Designing a minibinder against a DinB-like domain

The site on this DinB-like domain-containing protein from Planctomycetota poses a mixed chemical problem. Hydrophobic side chains lie among histidines, charged residues and exposed backbone groups, so a binder has to cover nonpolar surface while leaving polar atoms with partners, either its own or water.

The target sequence, which may be one domain of the protein: MHAKDAIRSAYQLSRMVTTSYFSDLTDQELLTRPGKGCNHVAWQLGHLISSECGLLNSVAPGFAVELPEGFAEKHSKENTASDDPADFATKDEYLAYFEKLQEAAFKALDALSDEDLAKEAPEHLQQICPNVGTVFVLIATHPMMHAGQFVPVRRSLDKPVVI

The starting design, a 76-residue minibinder: SEFLARTQRLLDKLARGEDVDEAIRQLEELADQAARGEGLTEADRKEGAAQVSRFYKANPEKQYPVVDQLHMNLVL

Structure prediction before any mutation:
Amino acid sequence: MHAKDAIRSAYQLSRMVTTSYFSDLTDQELLTRPGKGCNHVAWQLGHLISSECGLLNSVAPGFAVELPEGFAEKHSKENTASDDPADFATKDEYLAYFEKLQEAAFKALDALSDEDLAKEAPEHLQQICPNVGTVFVLIATHPMMHAGQFVPVRRSLDKPVVI
Amino acid sequence: SEFLARTQRLLDKLARGEDVDEAIRQLEELADQAARGEGLTEADRKEGAAQVSRFYKANPEKQYPVVDQLHMNLVL
């Protein structure tokens, strides 16, 4: 199995889990927090979208999805206290961004050679991503860190836990 | 910035083995600040994460959970 195939499989698994946990929620339900001091689902989805764009742009400039002005700021760590629906996207908008993100990441991965993937990652990422290929591993796996937090939200809304 | 200067001083203390327990305690405060994102620009986050990467490159035998936490909070 080649490294790119493993990365694509991990990415698709993370996407399936993430979308399964939020795709049946309403826009209002996305503003539900899993617990005290935790971020609500909408913030976490936009954080994932913004983070992936930044990570992809650091290793494959020009492939990343362009986000609306202010999107990254409204999903930043400095805006975790906001419950204002106007700060966040709709469920369907988040789903559409995730589709665009996958296309962009896979096009970037296809454009890079195996030699390119072996090159050192940007310095600020090197502690957890020694090389470019491992930045794509981070991109593929970061959604799982957040998807687990959606289980308590689903329980509080009497939604089935699908995994 | 003050965040970056303080981070570098504390990492330097860890590298030299000076005041390690106090340096760890103060790095916990910086990791918490990074988790909240308070007063940190995108440039501060990138440079702070780079400070950690350079620390571990220069000190490959050292491992501090608080430094790993700081890095993850700055990157993600």
């Amino acid at each position: 199995m080649h490294a790119k195939d493993a990365i694509r499989s991990a990415y698709q698994l993370s996407r399936m889990v993430t979308t399964s946990y939020f795709s049946d929620l309403t826009d209002q339900e996305l503003l539900t927090r899993p617990g005290k001091g935790c971020n609500h689902v909408a913030w976490q989805l936009g954080h994932l979208i913004s983070s992936e764009c930044g990570l992809l742009n650091s290793v494959a400039p020009g492939f990343a999805v362009e986000l609306p002005e202010g999107f990254a700021e409204k999903h930043s760590k400095e805006n975790t206290a906001s419950d204002d629906p106007a700060d966040f996207a709709t469920k369907d908008e988040y789903l559409a961004y995730f589709e665009k993100l996958q296309e962009a990441a896979f096009k970037a991965l296809d454009a890079l050679s195996d030699e390119d993937l072996a090159k050192e990652a940007p310095e600020h990422l090197q502690q957890i991503c020694p090389n470019v290929g491992t930045v794509f591993v981070l991109i593929a796996t970061h959604p799982m860190m957040h998807a687990g937090q959606f289980v308590p939200v689903r329980r509080s809304l009497d939604k089935p836990v699908v995994i | 910035s003050e965040f970056l200067a303080r981070t570098q001083r504390l990492l330097d203390k860890l590298a030299r083995g000076e005041d390690v327990d106090e340096a760890i305690r103060q790095l916990e405060e910086l990791a918490d600040q990074a988790a909240r994102g308070e007063g940190l620009t995108e440039a501060d986050r990138k440079e702070g994460a780079a400070q950690v990467s350079r620390f571990y490159k220069a000190n490959p035998e050292k491992q501090y959970p608080v430094v790993d936490q700081l890095h993850m909070n700055l990157v993600l």

All structures and outcomes here are computed, from predicted complexes assessed at their interfaces, and none is measured.

At the start, the binder's third helix lies against target Glu123, His124 and Gln127, and its fourth helix meets target Leu125 and Ile128. Its last residue, Leu76, reaches target Leu138, His142 and Met145, while the loop after its second helix passes target Lys77 and Glu78. Each candidate carries edits to the reference, the best binder so far.

The first candidate changes arginine 36 to serine, histidine 71 to tyrosine and valine 75 to phenylalanine, and it scores below the reference. In the fourth helix, Tyr71 keeps the hydrogen bond to the backbone of target His124 and adds one to that of Leu125, while Phe75 extends to target Ile128 and Leu138. However, binder Leu76 loses its contact with Leu138, so the phenyl ring may be displacing its neighbor. The edits are dropped.

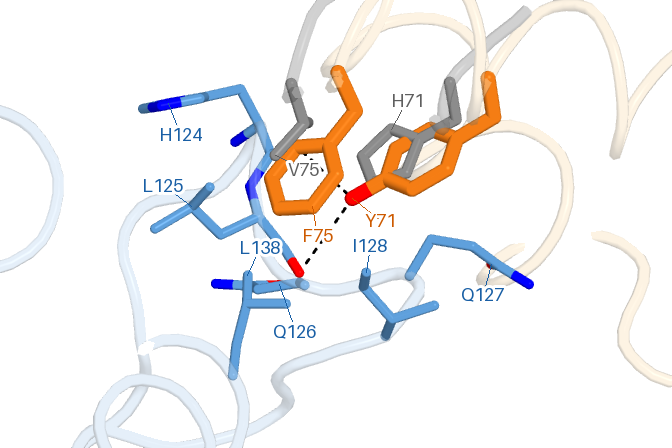
Histidine 71 to tyrosine and valine 75 to phenylalanine near target His124 to Ile128 and Leu138, with old side chains gray, new ones orange and target residues blue. Dashes in these pictures mark polar contacts in a single prediction; some don't hold up in repeat predictions, and the text doesn't count them.

Changing arginine 36 to serine, lysine 57 to phenylalanine and leucine 76 to methionine is strongly disfavored by the calculation. The binder can no longer be placed reliably, so there are no new contacts to read. Of the original residues, only Leu76 is substantially engaged, which suggests that flexible methionine is a poor substitute for its branched side chain.

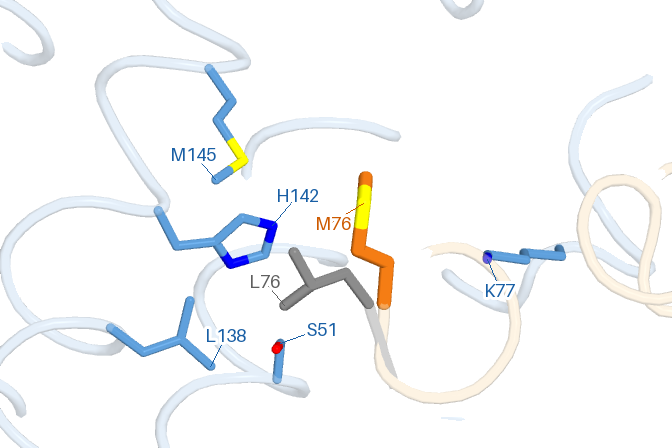
Leucine 76 to methionine, overlaid on the reference pose, near target Leu138, His142 and Met145.

With glutamate 38 to valine and alanine 50 to serine, predicted binding is about the same. In the third helix, Ser50 still rests against target Glu123 and His124 and gains a hydrogen bond to the His124 backbone. Loop position 38 gives up only a faint contact with target Glu78. The new bond may simply repay the cost of taking a hydroxyl out of water, and the reference stands.

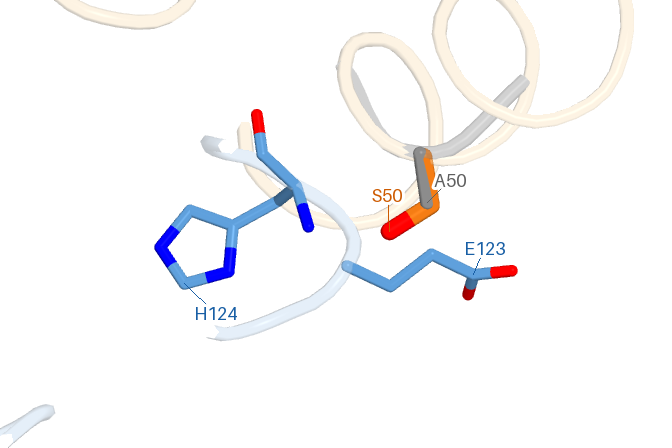
Alanine 50 to serine beside target Glu123 and His124.

Alanine 50 to isoleucine, together with valine 75 to alanine, makes the modelled interaction weaker. Ile50 meets the same target residues as alanine, whereas Ala75 hardly reaches target Leu125, which valine covers. Lost hydrophobic contact is a plausible cause, though bulk at position 50 may contribute.

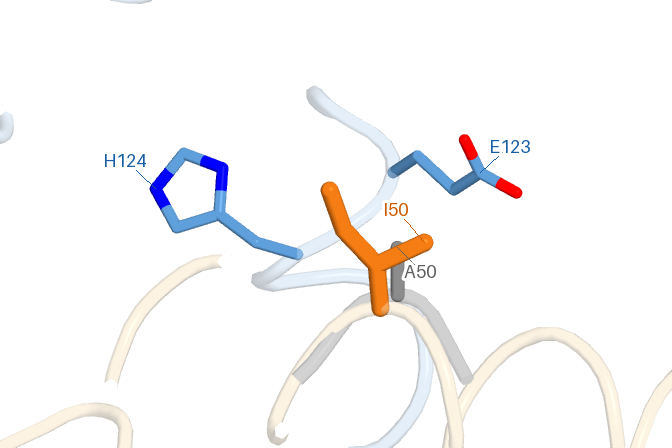
Alanine 50 to isoleucine beside target Glu123 and His124.

The next candidate changes aspartate 68 to asparagine and asparagine 73 to histidine, and scores level with the reference, which stays. Both edits are in the fourth helix. Position 68 only grazes target Gln127 in either form, and position 73 bonds to target Lys77 through its own backbone, which histidine does equally well.

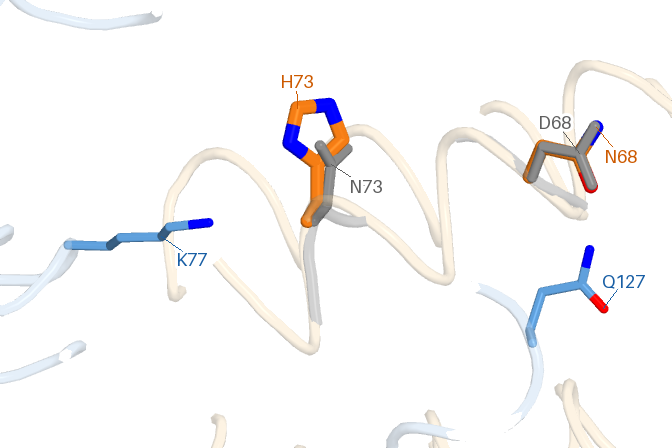
Asparagine 73 to histidine and aspartate 68 to asparagine, with target Lys77 and Gln127.

Valine 75 to proline with leucine 76 to phenylalanine is predicted to destabilize the complex severely. No dependable arrangement emerges. Proline lacks the amide hydrogen that a helix uses, and phenylalanine is larger and flatter than leucine, so either could upset the fit of the binder's tip against target Leu125 and Leu138.

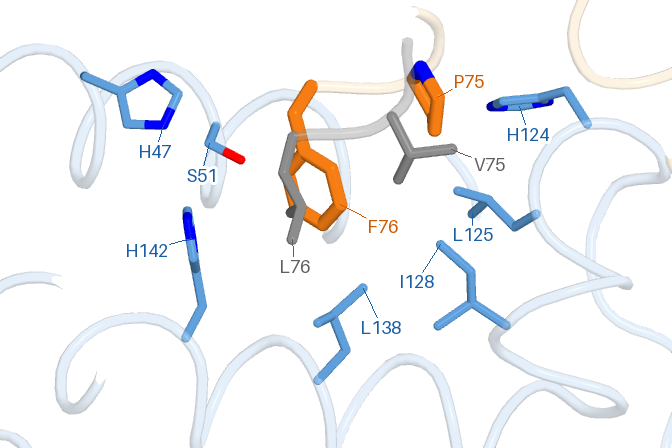
Leucine 76 to phenylalanine and valine 75 to proline near target His47, Leu125, Leu138 and His142.

A candidate combining leucine 40 to tyrosine, asparagine 73 to tyrosine and leucine 76 to threonine scores far below the reference. Its placement is uncertain. In the reference, binder Leu40 is peripheral and Asn73 acts through its backbone, so suspicion falls on threonine, which is probably too short and polar to cover target Leu138 and Met145.

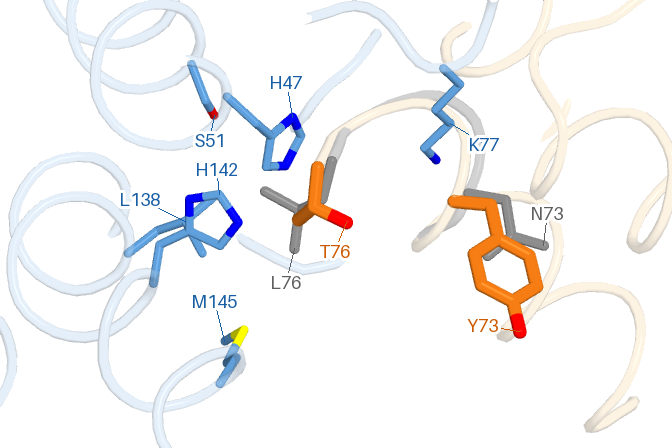
Leucine 76 to threonine and asparagine 73 to tyrosine near target Lys77, Leu138, His142 and Met145.

After lysine 57 to leucine and leucine 76 to phenylalanine, predicted binding is much weaker. Again the model cannot settle on a position for the binder. Lys57, in the third helix, has no steady target contact to lose, which points to position 76, although that edit is not isolated.

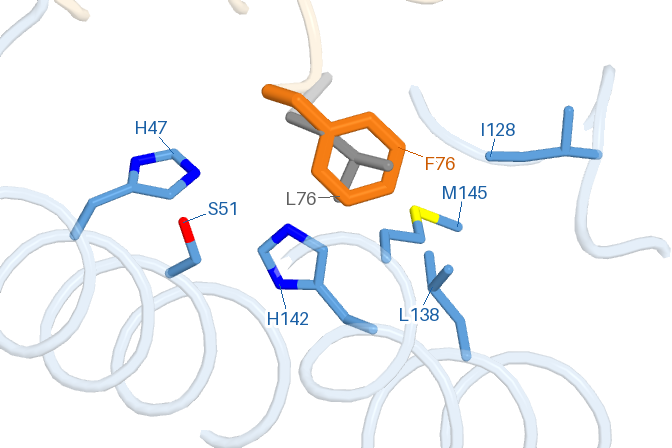
Leucine 76 to phenylalanine among target His47, Leu138, His142 and Met145.

Methionine 72 to arginine and asparagine 73 to histidine leave the modelled interaction essentially unchanged. Arg72 abandons methionine's contact with target Ile128, and the backbone bond to target Lys77 persists. A salt bridge appears between binder Lys57 and target Glu120, perhaps offsetting the loss. The starting design remains the reference.

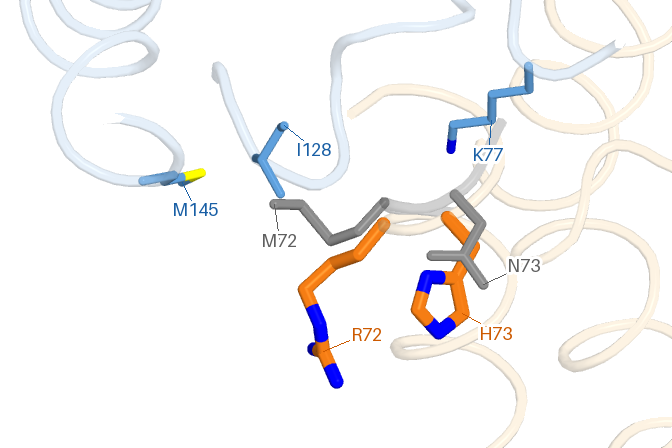
Asparagine 73 to histidine and methionine 72 to arginine, with target Lys77, Ile128 and Met145.

The pairing of lysine 46 to isoleucine and histidine 71 to tyrosine is favored by the calculation. In the third helix, Ile46 lies against target His124 as lysine does, but without a charge. Tyr71 hydrogen-bonds to the backbone of target Leu125 as well as His124, and binder Lys57 gains a bond to target Gln126. The longer, hydroxyl-tipped ring seems to suit this exposed backbone. Tyr71 makes the same bonds in the first candidate, however, so the accompanying edits evidently matter. Ile46 and Tyr71 are carried forward.

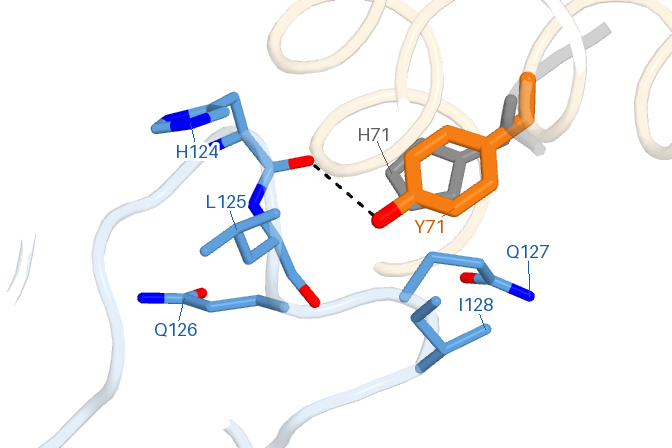
Histidine 71 to tyrosine beside target His124 to Ile128.

On this new reference, serine 53 to alanine and valine 75 to isoleucine make the modelled interaction stronger. In the third helix, Ala53 gives up serine's hydrogen bonds to the backbone of target Glu123 and Gln127, and binder Tyr71 now bonds to the Gln127 backbone. Serine and tyrosine may have been competing for that partner. Meanwhile Ile75 sits firmly against target Leu125 and Ile128, which valine only brushes in the reference. Either effect could explain the gain, and both edits are kept.

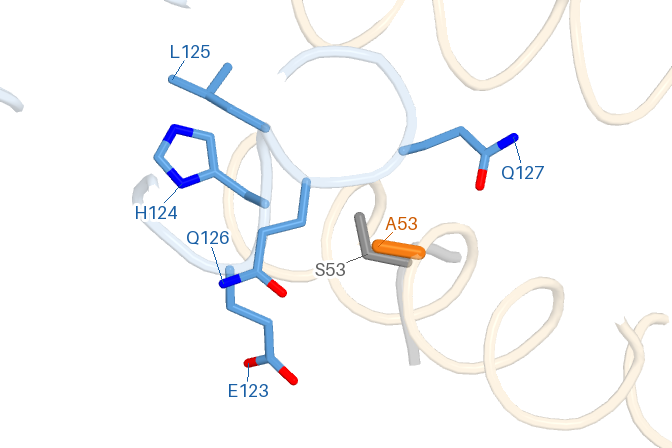
Serine 53 to alanine beside target Glu123 to Gln127.

Alanine 34 to glutamate, alanine 49 to glutamine and tyrosine 71 to serine are together heavily disfavored by the calculation. The resulting geometry is unreliable. Serine is presumably too short to reproduce tyrosine's backbone bonds or its cover of target Ile128, and glutamine may crowd target His124 where binder Ala49 fits. Position 34, in the second helix, is marginal to the interface.

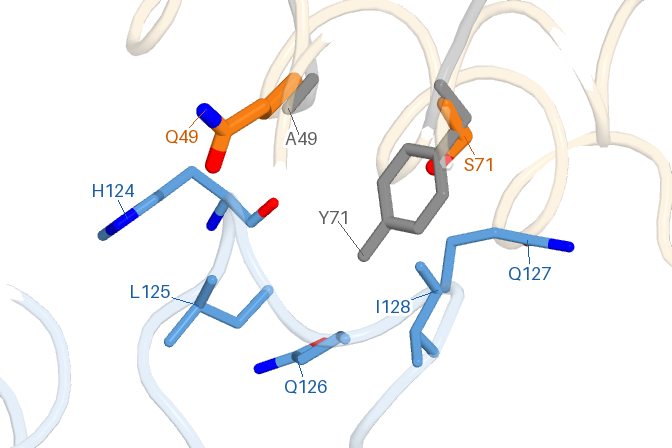
Tyrosine 71 to serine and alanine 49 to glutamine beside target His124 to Ile128.

Leucine 27 to phenylalanine, alanine 35 to glutamate and arginine 45 to lysine are predicted to stabilize the complex. Binder Arg45 holds a positive charge near target Lys77, whereas Lys45 makes no steady contact, so relief of repulsion is a reasonable inference. In the second helix, Glu35 only skims Lys77, though its opposite charge may help, and the contacts reveal no role for Phe27. All three edits enter the reference.

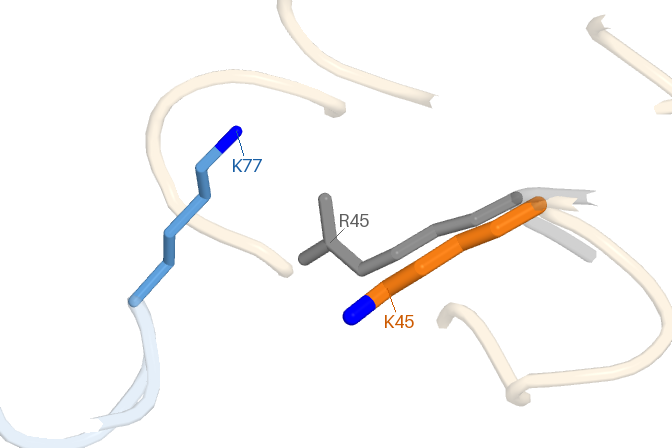
Arginine 45 to lysine near target Lys77.

With arginine 36 to leucine, alanine 53 to serine and tyrosine 56 to glutamate, predicted binding is far weaker. Ser53 recovers its bonds to the backbone of target Glu123 and Gln127, and binder Tyr71 loses its bond to Gln127, as the proposed competition would imply. Glu56 still touches Gln127 but offers a charge in place of a broad aromatic face, which may also be costly. Position 36 stays peripheral.

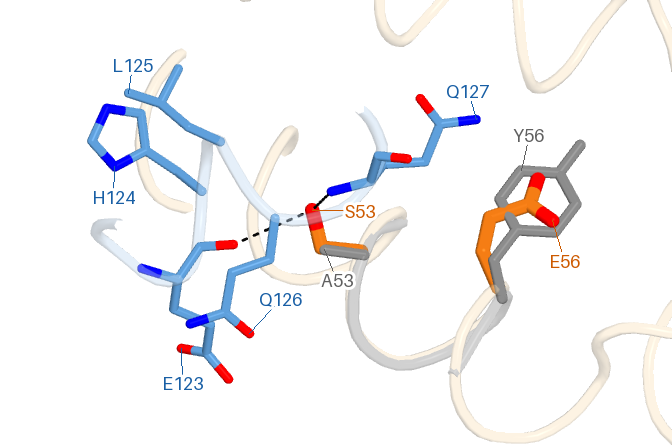
Alanine 53 to serine and tyrosine 56 to glutamate beside target Glu123 to Gln127.

Glycine 37 to arginine with alanine 49 to leucine scores far below the reference. The prediction gives no trustworthy placement. Arginine would restrict a flexible loop and bring positive charge toward target Lys77, while leucine, like glutamine before it, may be too large for the space against target His124.

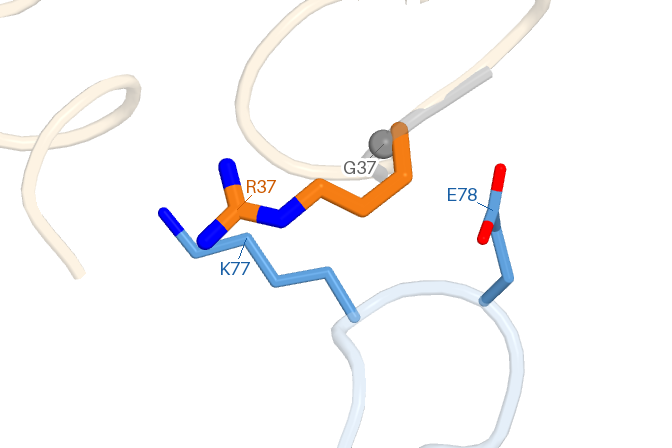
Glycine 37 to arginine, overlaid on the reference pose, near target Lys77 and Glu78.

When the edits are alanine 50 to leucine and alanine 53 to methionine, the modelled interaction gets much weaker. The binder has no well-defined position, and the edits are discarded. Both alanines face the target around Glu123, so longer side chains probably hold the third helix away from it.

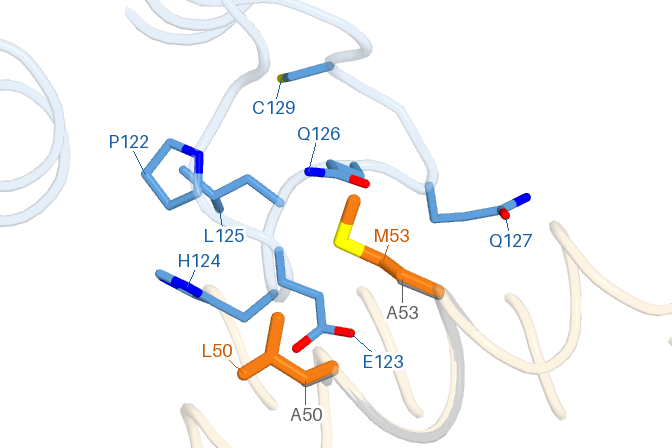
Alanine 53 to methionine and alanine 50 to leucine, overlaid on the reference pose, beside target Pro122 to Cys129.

The best design therefore carries Phe27, Glu35, Lys45, Ile46, Ala53, Tyr71 and Ile75. It scores far above the start, and its interface is predicted with confidence.

Its sequence: SEFLARTQRLLDKLARGEDVDEAIRQFEELADQAERGEGLTEADKIEGAAQVARFYKANPEKQYPVVDQLYMNLIL

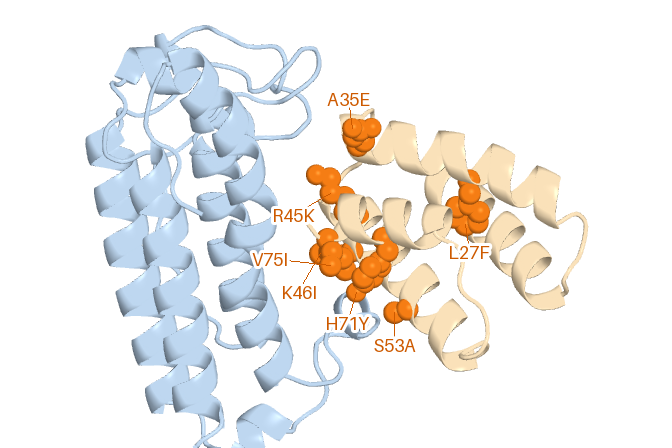
The final complex, with the target pale blue, the binder pale orange and side chains that differ from the start as orange spheres.

The predictions favor a binder that grips the target's Glu123 to Ile128 stretch with two helices. On the fourth helix, they favor tyrosine at 71 to bond with the target backbone and isoleucine at 75 to cover target Leu125 and Ile128. Leucine at 76 is worth keeping against target Leu138, His142 and Met145, since every candidate that replaces it, always alongside other edits, scores far lower. Binder positions 68, 72 and 73 appear more tolerant.

On the third helix, the favored face has isoleucine at 46 and small residues at 49, 50 and 53, with alanine at 53 when Tyr71 is present. Around them, binder Arg54 pairs with target Glu123, Tyr56 lies against target Gln127, and Lys57 bonds to target Gln126. The calculations argue against bulk at the small positions, against phenylalanine, alanine or proline at 75, and, more tentatively, against positive charge close to target Lys77.